# Side-chain replacements in a minibinder designed against Soj

The target is Soj, a bacterial ATPase involved in chromosome partitioning. The site on Soj is a mostly helical surface with an adjoining loop, and it mixes hydrophobic side chains with acidic and basic ones. The binder is a 92-residue miniprotein. All structures described here are computed, as is every verdict on whether a replacement helps, harms or preserves binding; none is measured.

Target sequence: MAKIVSLLQQKGGVGKTTISVHLATQIKETVPDLKIAVADADPQQSATVWITKGNGKAGVHVFPVAQDGEGKNLKSELSEVEADLVIMDLPPAIASVSMRAALYSDLMLVPVGASALDIEAAKTAISVCKEAIELDATKQFLLVPNRVQLNSAAGRELRSVLAKFGPVSEATLCLRVAYADSVMHGIGINKFAPSSPAYQEIGMLAEEVVRMLKLKGGRS

Starting binder sequence: SERERRRRRIFRRLRRVIRRNRRGGPGALRRVLEVVSRLILAFLLHDNPELDVGSEEYKEEAKELYNEMLEVVSEYAEELEEDRRGGRRGRR

A model of the two together, with the target as the first chain:
């Protein structure tokens, strides 16, 4: 059975699919034998375009998911995916899709920016996570500081503010040009800028996810 | 049954949400009612992942649960909308 990670409440200047694909490629680097798929529910198919540009170099697969209806076919679509790990990047605007994603996930990631509006917007996604966990306590979620600018007080304080609402990832994803630039070249940050702070940040998140889900490559 | 245990858990969650929103001022009741809708959604989709949320089947399955949760919420409706910091200082 595949482990399932969802990205809920995703905002940013680098696009909503950026974290999902960068996370997938970093996990693949960490556990090379793992078969990883990204479920692309973006109407623009941004993850599909990115992975296609890379001509398979990322080593991860992409599967489009239906964007019509209220996600009633999502579970059956996921059951047909041949992967060890599925990362779902779903739009936050449809309540039933968000709840289904939460109910099918082993781990939910909630990226949150530093502004008061970003924090307020995250409260619904946090509630969705907690409601799904109420039905199945084996599920977990993490708040992920995202698009952080460390030269601002809000950015420096975001982690402590988020800790009041739930568990916070060890990683902080700062606002970095490298995330967007790697997308344009169709490769993961691990190949595009392997010595960069962006590589270190997303690598911390990937290692955390690997530990929480006990992900193993295909050896016995 | 496992369904009955999950049902009790969502009611405990609802009561916890009500307690945290007591004297929450204008909007507190709406925030609690939004949780009611999501708890029903989560409960029914957990049992039947392919249930169509817009269908008559969903409405029929949700009806009893919605009414029971609404009874719980109504016991606290006035308290939820009260201001935690009522006082004459700072009032206009």
């Amino acid at each position: 059975m595949a482990k399932i990670v969802s990205l809920l409440q995703q905002k940013g200047g680098v696009g909503k699919t950026t974290i999902s694909v960068h996370l997938a490629t970093q996990i693949k680097e960490t556990v090379p034998d793992l078969k990883i798929a990204v479920a692309d529910a973006d109407p623009q198919q941004s993850a599909t375009v990115w992975i296609t540009k890379g001509n398979g170099k990322a080593g991860v697969h992409v599967f489009p998911v239906a964007q019509d209806g209220e996600g009633k076919n999502l579970k059956s679509e996921l059951s047909e995916v041949e992967a060890d790990l599925v990362i779902m990047d779903l739009p936050p605007a449809i309540a039933s899709v968000s709840m289904r994603a939460a109910l099918y996930s082993d781990l939910m990631l909630v990226p949150v920016g530093a502004s008061a509006l970003d924090i307020e917007a995250a409260k619904t996604a946090i509630s969705v996570c907690k409601e799904a966990i109420e039905l199945d306590a084996t599920k977990q979620f993490l708040l992920v500081p995202n698009r952080v600018q460390l030269n601002s007080a809000a950015g420096r304080e975001l982690r402590s503010v988020l800790a009041k609402f739930g568990p916070v990832s060890e990683a902080t994803l700062c606002l970095r040009v490298a995330y967007a630039d790697s997308v344009m070249h169709g490769i993961g940050i691990n190949k595009f800028a392997p010595s960069s702070p962006a590589y270190q940040e997303i690598g911390m998140l990937a290692e955390e996810v690997v530990r929480m889900l006990k992900l193993k490559g295909g050896r016995s | 049954s496992e369904r009955e245990r999950r049902r009790r858990r969502i009611f405990r969650r609802l009561r916890r949400v009500i307690r945290r929103n007591r004297r929450g001022g204008p909007g507190a009741l709406r925030r609690v009612l939004e949780v009611v809708s999501r708890l029903i959604l989560a409960f029914l989709l957990h049992d039947n992942p392919e249930l169509d949320v817009g269908s008559e089947e969903y409405k029929e399955e949700a009806k009893e649960l919605y009414n029971e949760m609404l009874e719980v919420v109504s016991e606290y409706a006035e308290e939820l909308e009260e201001d935690r910091r009522g006082g004459r200082r700072g009032r206009r």

In the starting model, binder helix 1 lies along target K130, E134 and L135. Binder helix 2 crosses target S96, M99, R100 and L103 and also meets S127 and E131. The loop after it reaches target K72, K75, R100 and Y104. Each variant carries one replacement in the binder and is compared with the baseline, the leading design at that point, which is initially the starting sequence.

## A42D

A42D reduces predicted binding, and the starting design remains the baseline. A42, in helix 2, rests against target M99. The aspartate makes no persistent contact with the target, and the binder adopts a different pose. A carboxylate is costly to bury against a methionine, which probably explains why the original arrangement is abandoned.

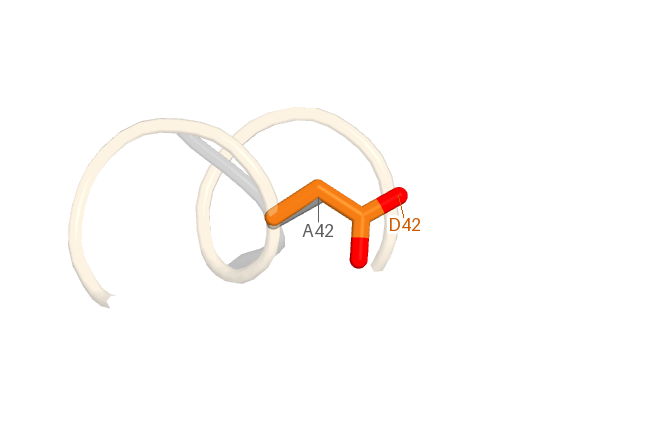
A42D with the old binder laid onto the new pose, the old side chain in gray and the new in orange; target residues, blue in these close-ups, are too distant to appear here. Each close-up shows one of several predicted models, with close polar atoms joined by dashes; the text counts only contacts that most of the models share.

## R30P

Predicted binding improves with R30P, which becomes the new baseline. Position 30 belongs to helix 2, and neither arginine nor proline there engages the target consistently, so the contacts do not explain the gain. Proline restricts the backbone and is often accommodated near the start of a helix, making an effect on the binder's own conformation one possibility.

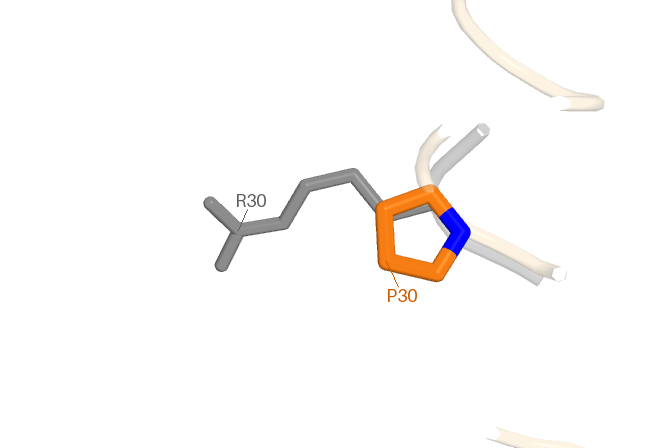
Close-up of R30P, with no target residue near enough to be shown.

## G54S

G54S leaves predicted binding essentially unchanged and is not carried forward. This loop position makes no lasting contact with Soj as either glycine or serine. Binder D52 is no longer close to the similarly charged target E70, but the separation brings no evident benefit.

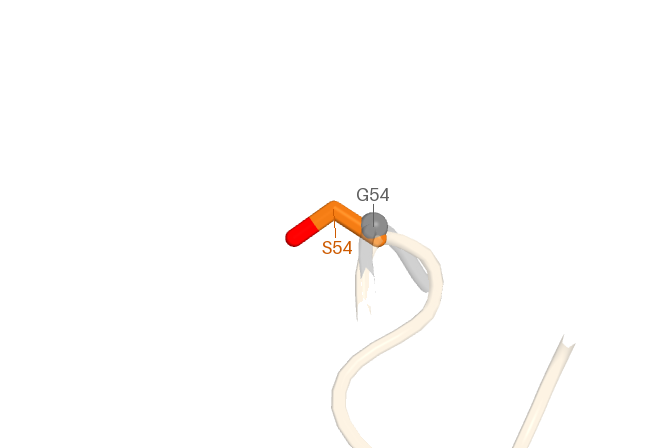
Close-up of G54S, which has no target residue within drawing range.

## M69L

With M69L, predicted binding stays about the same, and the baseline stands. The residue is in helix 3 and does not engage the target before or after the replacement. Exchanging one hydrophobic side chain for another of similar size appears to matter little here.

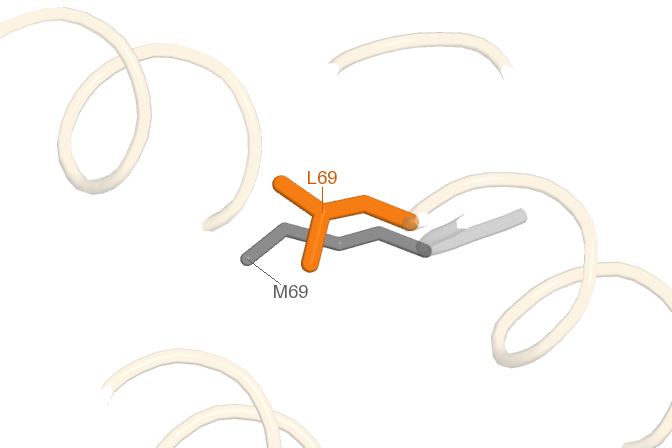
Close-up of M69L, with no target residue nearby to draw.

## F43V

F43V is set aside because it reduces predicted binding. F43, in helix 2, only grazes target L135, and valine does likewise. Elsewhere, binder R9 stops resting against target E134, and binder D52 moves away from target E70. Since the direct contact hardly changes, the aromatic ring may serve mainly to support the binder's helices, a role that the smaller, β-branched valine would fill poorly.

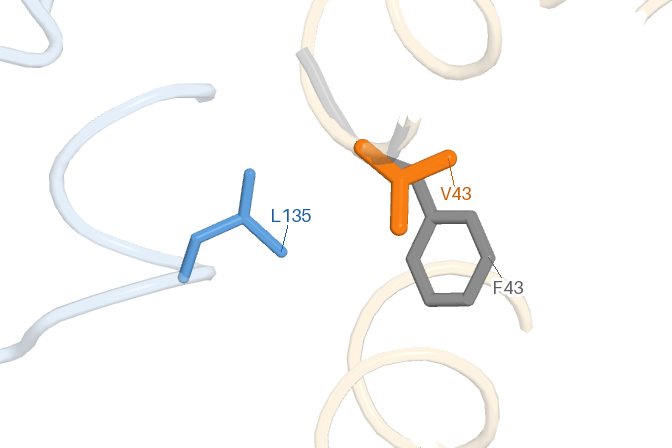
F43V shown with target L135.

## L45M

Predicted binding falls sharply with L45M, and leucine is retained. L45, in helix 2, lies against target R100. Methionine keeps that contact and extends to target L103, while binder H46 loses its own contact with L103. In the binder loop, V53 and D52 both draw away from target E70. The longer side chain may disturb the seating of the helix end and loop, so reaching more of the target is no advantage.

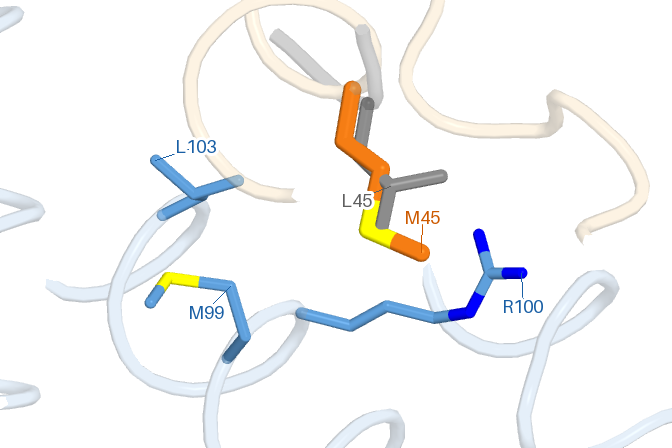
L45M shown with target M99, R100 and L103.

## R9N

R9N has no appreciable effect on predicted binding and is not adopted. R9, in helix 1, leans on target E134 and forms hydrogen bonds to the backbone of E134 and L135. Asparagine preserves the interactions with E134 but not the bond to L135. Target L135 also exchanges its contact with binder I10 for one with binder A42. A long, positively charged side chain seems unnecessary at position 9.

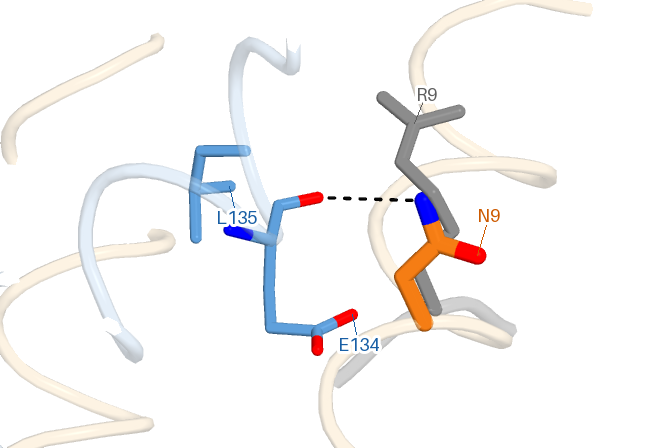
R9N shown with target E134 and L135.

## L45F

L45F causes a large reduction in predicted binding and is discarded. Where leucine touches target R100, phenylalanine also reaches S96 and L103. Its neighbors give way: binder L41 loses target M99, binder H46 loses target L103, and binder D52 separates from target E70. Together with L45M, this suggests a space fitted to leucine, in which a longer or bulkier residue gains contacts at the expense of the surrounding fit.

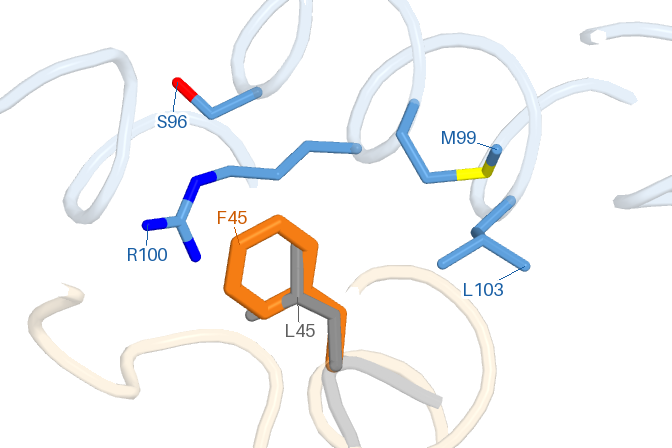
L45F shown with target S96, M99, R100 and L103.

## R13D

Predicted binding is much reduced by R13D, so the baseline is kept. R13, in helix 1, lies against target K130 and E134, despite sharing a positive charge with the lysine. Aspartate touches only E134. The replacement removes the potential repulsion from K130 but puts a carboxylate against E134 and near target E131. Repulsion from these acidic residues is a likely cause of the decline.

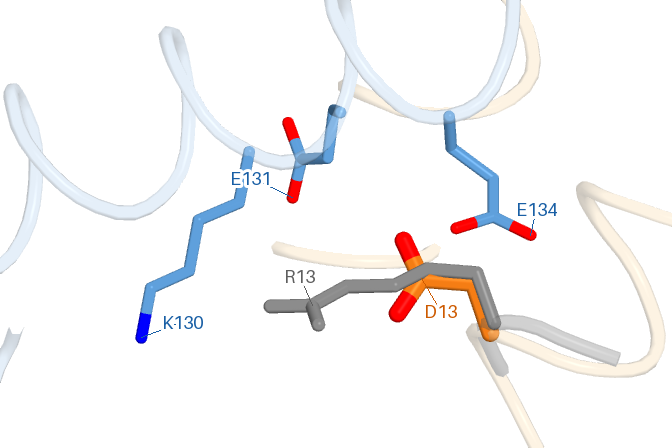
R13D shown with target K130, E131 and E134.

## R13A

R13A leaves predicted binding about where it was and is not carried forward. Like aspartate, alanine keeps the contact with target E134 and gives up K130. Binder R9 no longer rests on E134, and binder D52 and V53 move off target E70. Because the arginine can be removed at no clear cost, the R13D result is better attributed to the introduced acid than to the lost contact with K130.

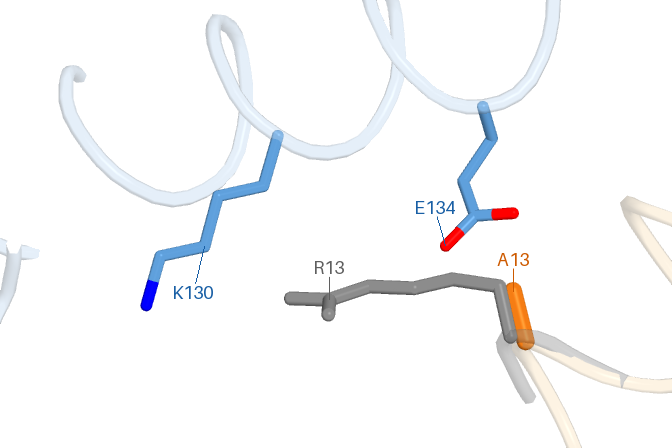
R13A shown with target K130 and E134.

## L39F

L39F markedly reduces predicted binding and is rejected. Both leucine and phenylalanine at this helix 2 position lie against target E131. With the ring present, however, the adjacent binder R38 loses its close side-chain packing with E131, and binder D52 and V53 withdraw from target E70. The added bulk plausibly crowds the area where R38 meets the glutamate.

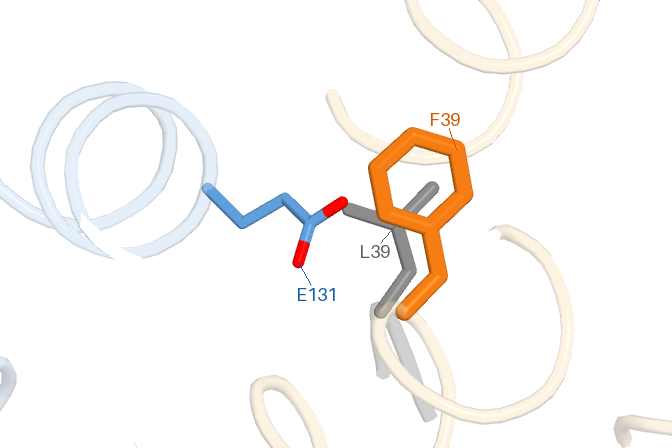
L39F shown with target E131.

## R9S

Predicted binding is effectively unchanged by R9S, and arginine stays in the baseline. Serine still touches target E134 but makes neither of the arginine's hydrogen bonds to the backbone of E134 and L135. Taken with R9N, this implies that those bonds contribute little and that small polar residues are tolerated here.

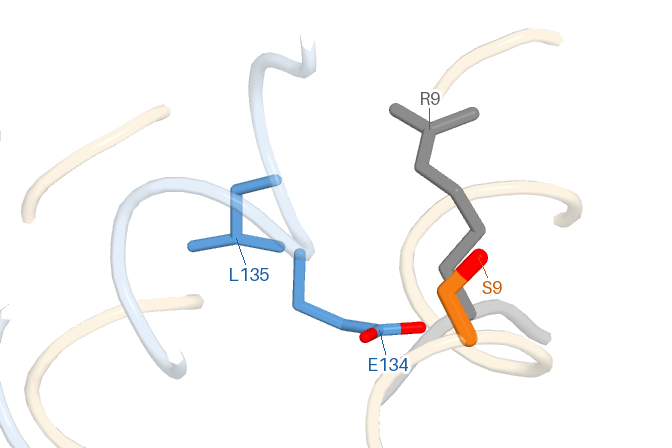
R9S shown with target E134 and L135.

## D52Q

D52Q makes little difference to predicted binding and is not kept. In the binder loop, D52 forms a salt bridge with target K72 while sitting near the acidic target E70. Glutamine still lies against K72, but being neutral it has neither the attraction nor the repulsion, and the two losses may offset each other. Binder H46 also loses target L103, and the backbone of binder P49 loses its hydrogen bond to target Y104, without evident cost.

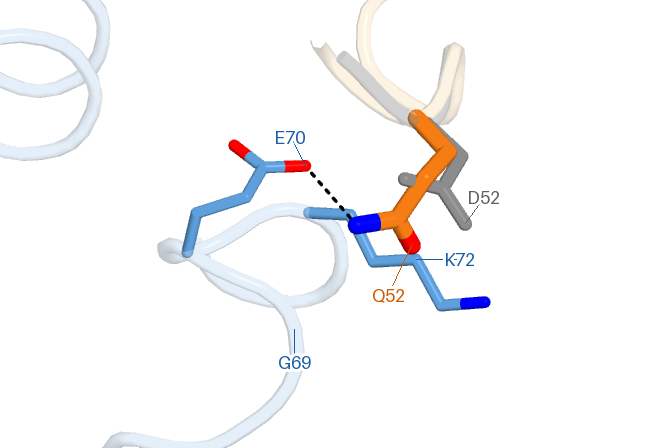
D52Q shown with target G69, E70 and K72.

## L41M

L41M improves predicted binding and joins R30P in the baseline. In helix 2, leucine and methionine contact the same target residues, S96 and M99. Binder A42 gains a contact with target L135, whereas binder R9 no longer rests against target E134 and binder H46 leaves target L103. The flexible, unbranched methionine may conform better to this patch and let the helix settle, although the contacts alone do not establish this. The H46 contact with L103 is evidently dispensable, so its loss cannot by itself account for the results at position 45.

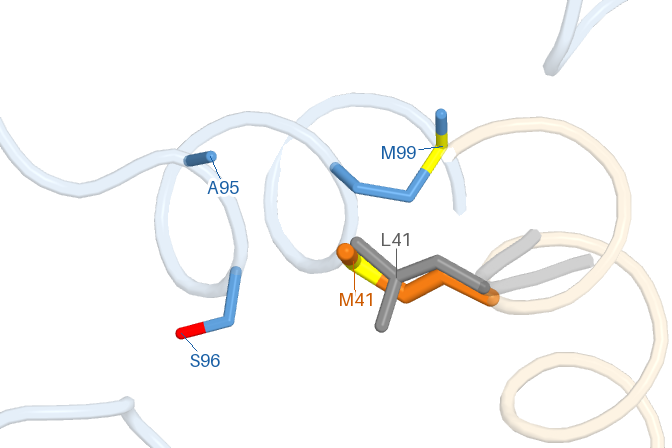
L41M shown with target A95, S96 and M99.

## M69L on the R30P/L41M baseline

On this baseline, M69L again leaves predicted binding about the same and is not adopted. Position 69 remains out of steady contact with Soj as either residue. Binder R9 regains its packing against target E134 with no clear benefit, consistent with the tolerance seen at position 9.

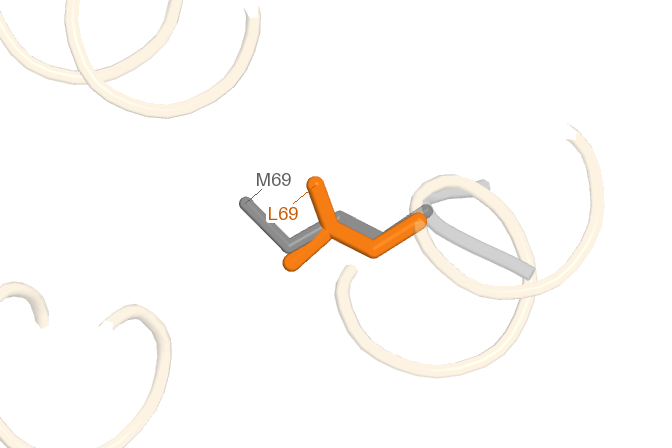
Close-up of M69L in the R30P/L41M binder, with no target residue close enough to appear.

## R6L

No clear change in predicted binding follows from R6L, and the baseline is retained. R6, in helix 1, touches target L135, and leucine does the same. Elsewhere, binder R13 is no longer close to the positive charge of target K130, and binder A42 loses L135. The aliphatic part of arginine may already supply what leucine offers at this position.

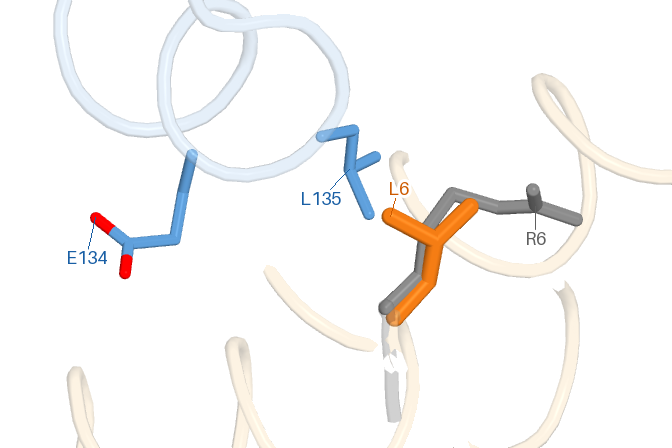
R6L shown with target E134 and L135.

## The final design

The best design overall is R30P/L41M. Its predicted binding is greatly improved over that of the starting sequence, and its interface is modelled with confidence.

Final binder sequence: SERERRRRRIFRRLRRVIRRNRRGGPGALPRVLEVVSRLIMAFLLHDNPELDVGSEEYKEEAKELYNEMLEVVSEYAEELEEDRRGGRRGRR

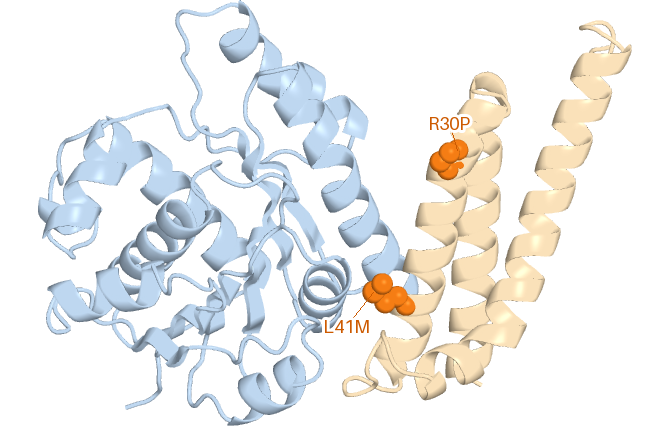
The whole final complex, with Soj in pale blue, the binder in pale orange and the side chains that differ from the start, P30 and M41, as orange spheres.

## What the predictions favor at this site

Binder helix 2 carries the core of the modelled interface and is the most sensitive to replacement. The predictions favor methionine at 41 against target S96 and M99, alanine over aspartate at 42 against M99 and L135, and leucine at both 39 and 45, against E131 and R100 respectively. They also favor phenylalanine over valine at 43 and proline over arginine at 30, although these positions have little or no contact with Soj.

Polar interactions surround this core. Binder R38 forms a salt bridge with target E131 and a hydrogen bond with S127, and binder R16 pairs with target E134. In the binder loop, the backbone of P49 bonds to target R100 and Y104, that of L51 to R100, and that of V53 to E70. These binder residues are not varied, so their individual contributions are untested.

The edges are more permissive. Predicted binding tolerates leucine at 6, asparagine or serine at 9, alanine at 13 and glutamine at 52, each introduced singly. The changes to avoid are an acid at 13 beside the target's glutamates, an acid at 42 against its methionine, an aromatic ring at 39, and a longer or bulkier side chain at 45, even when it touches more of the target.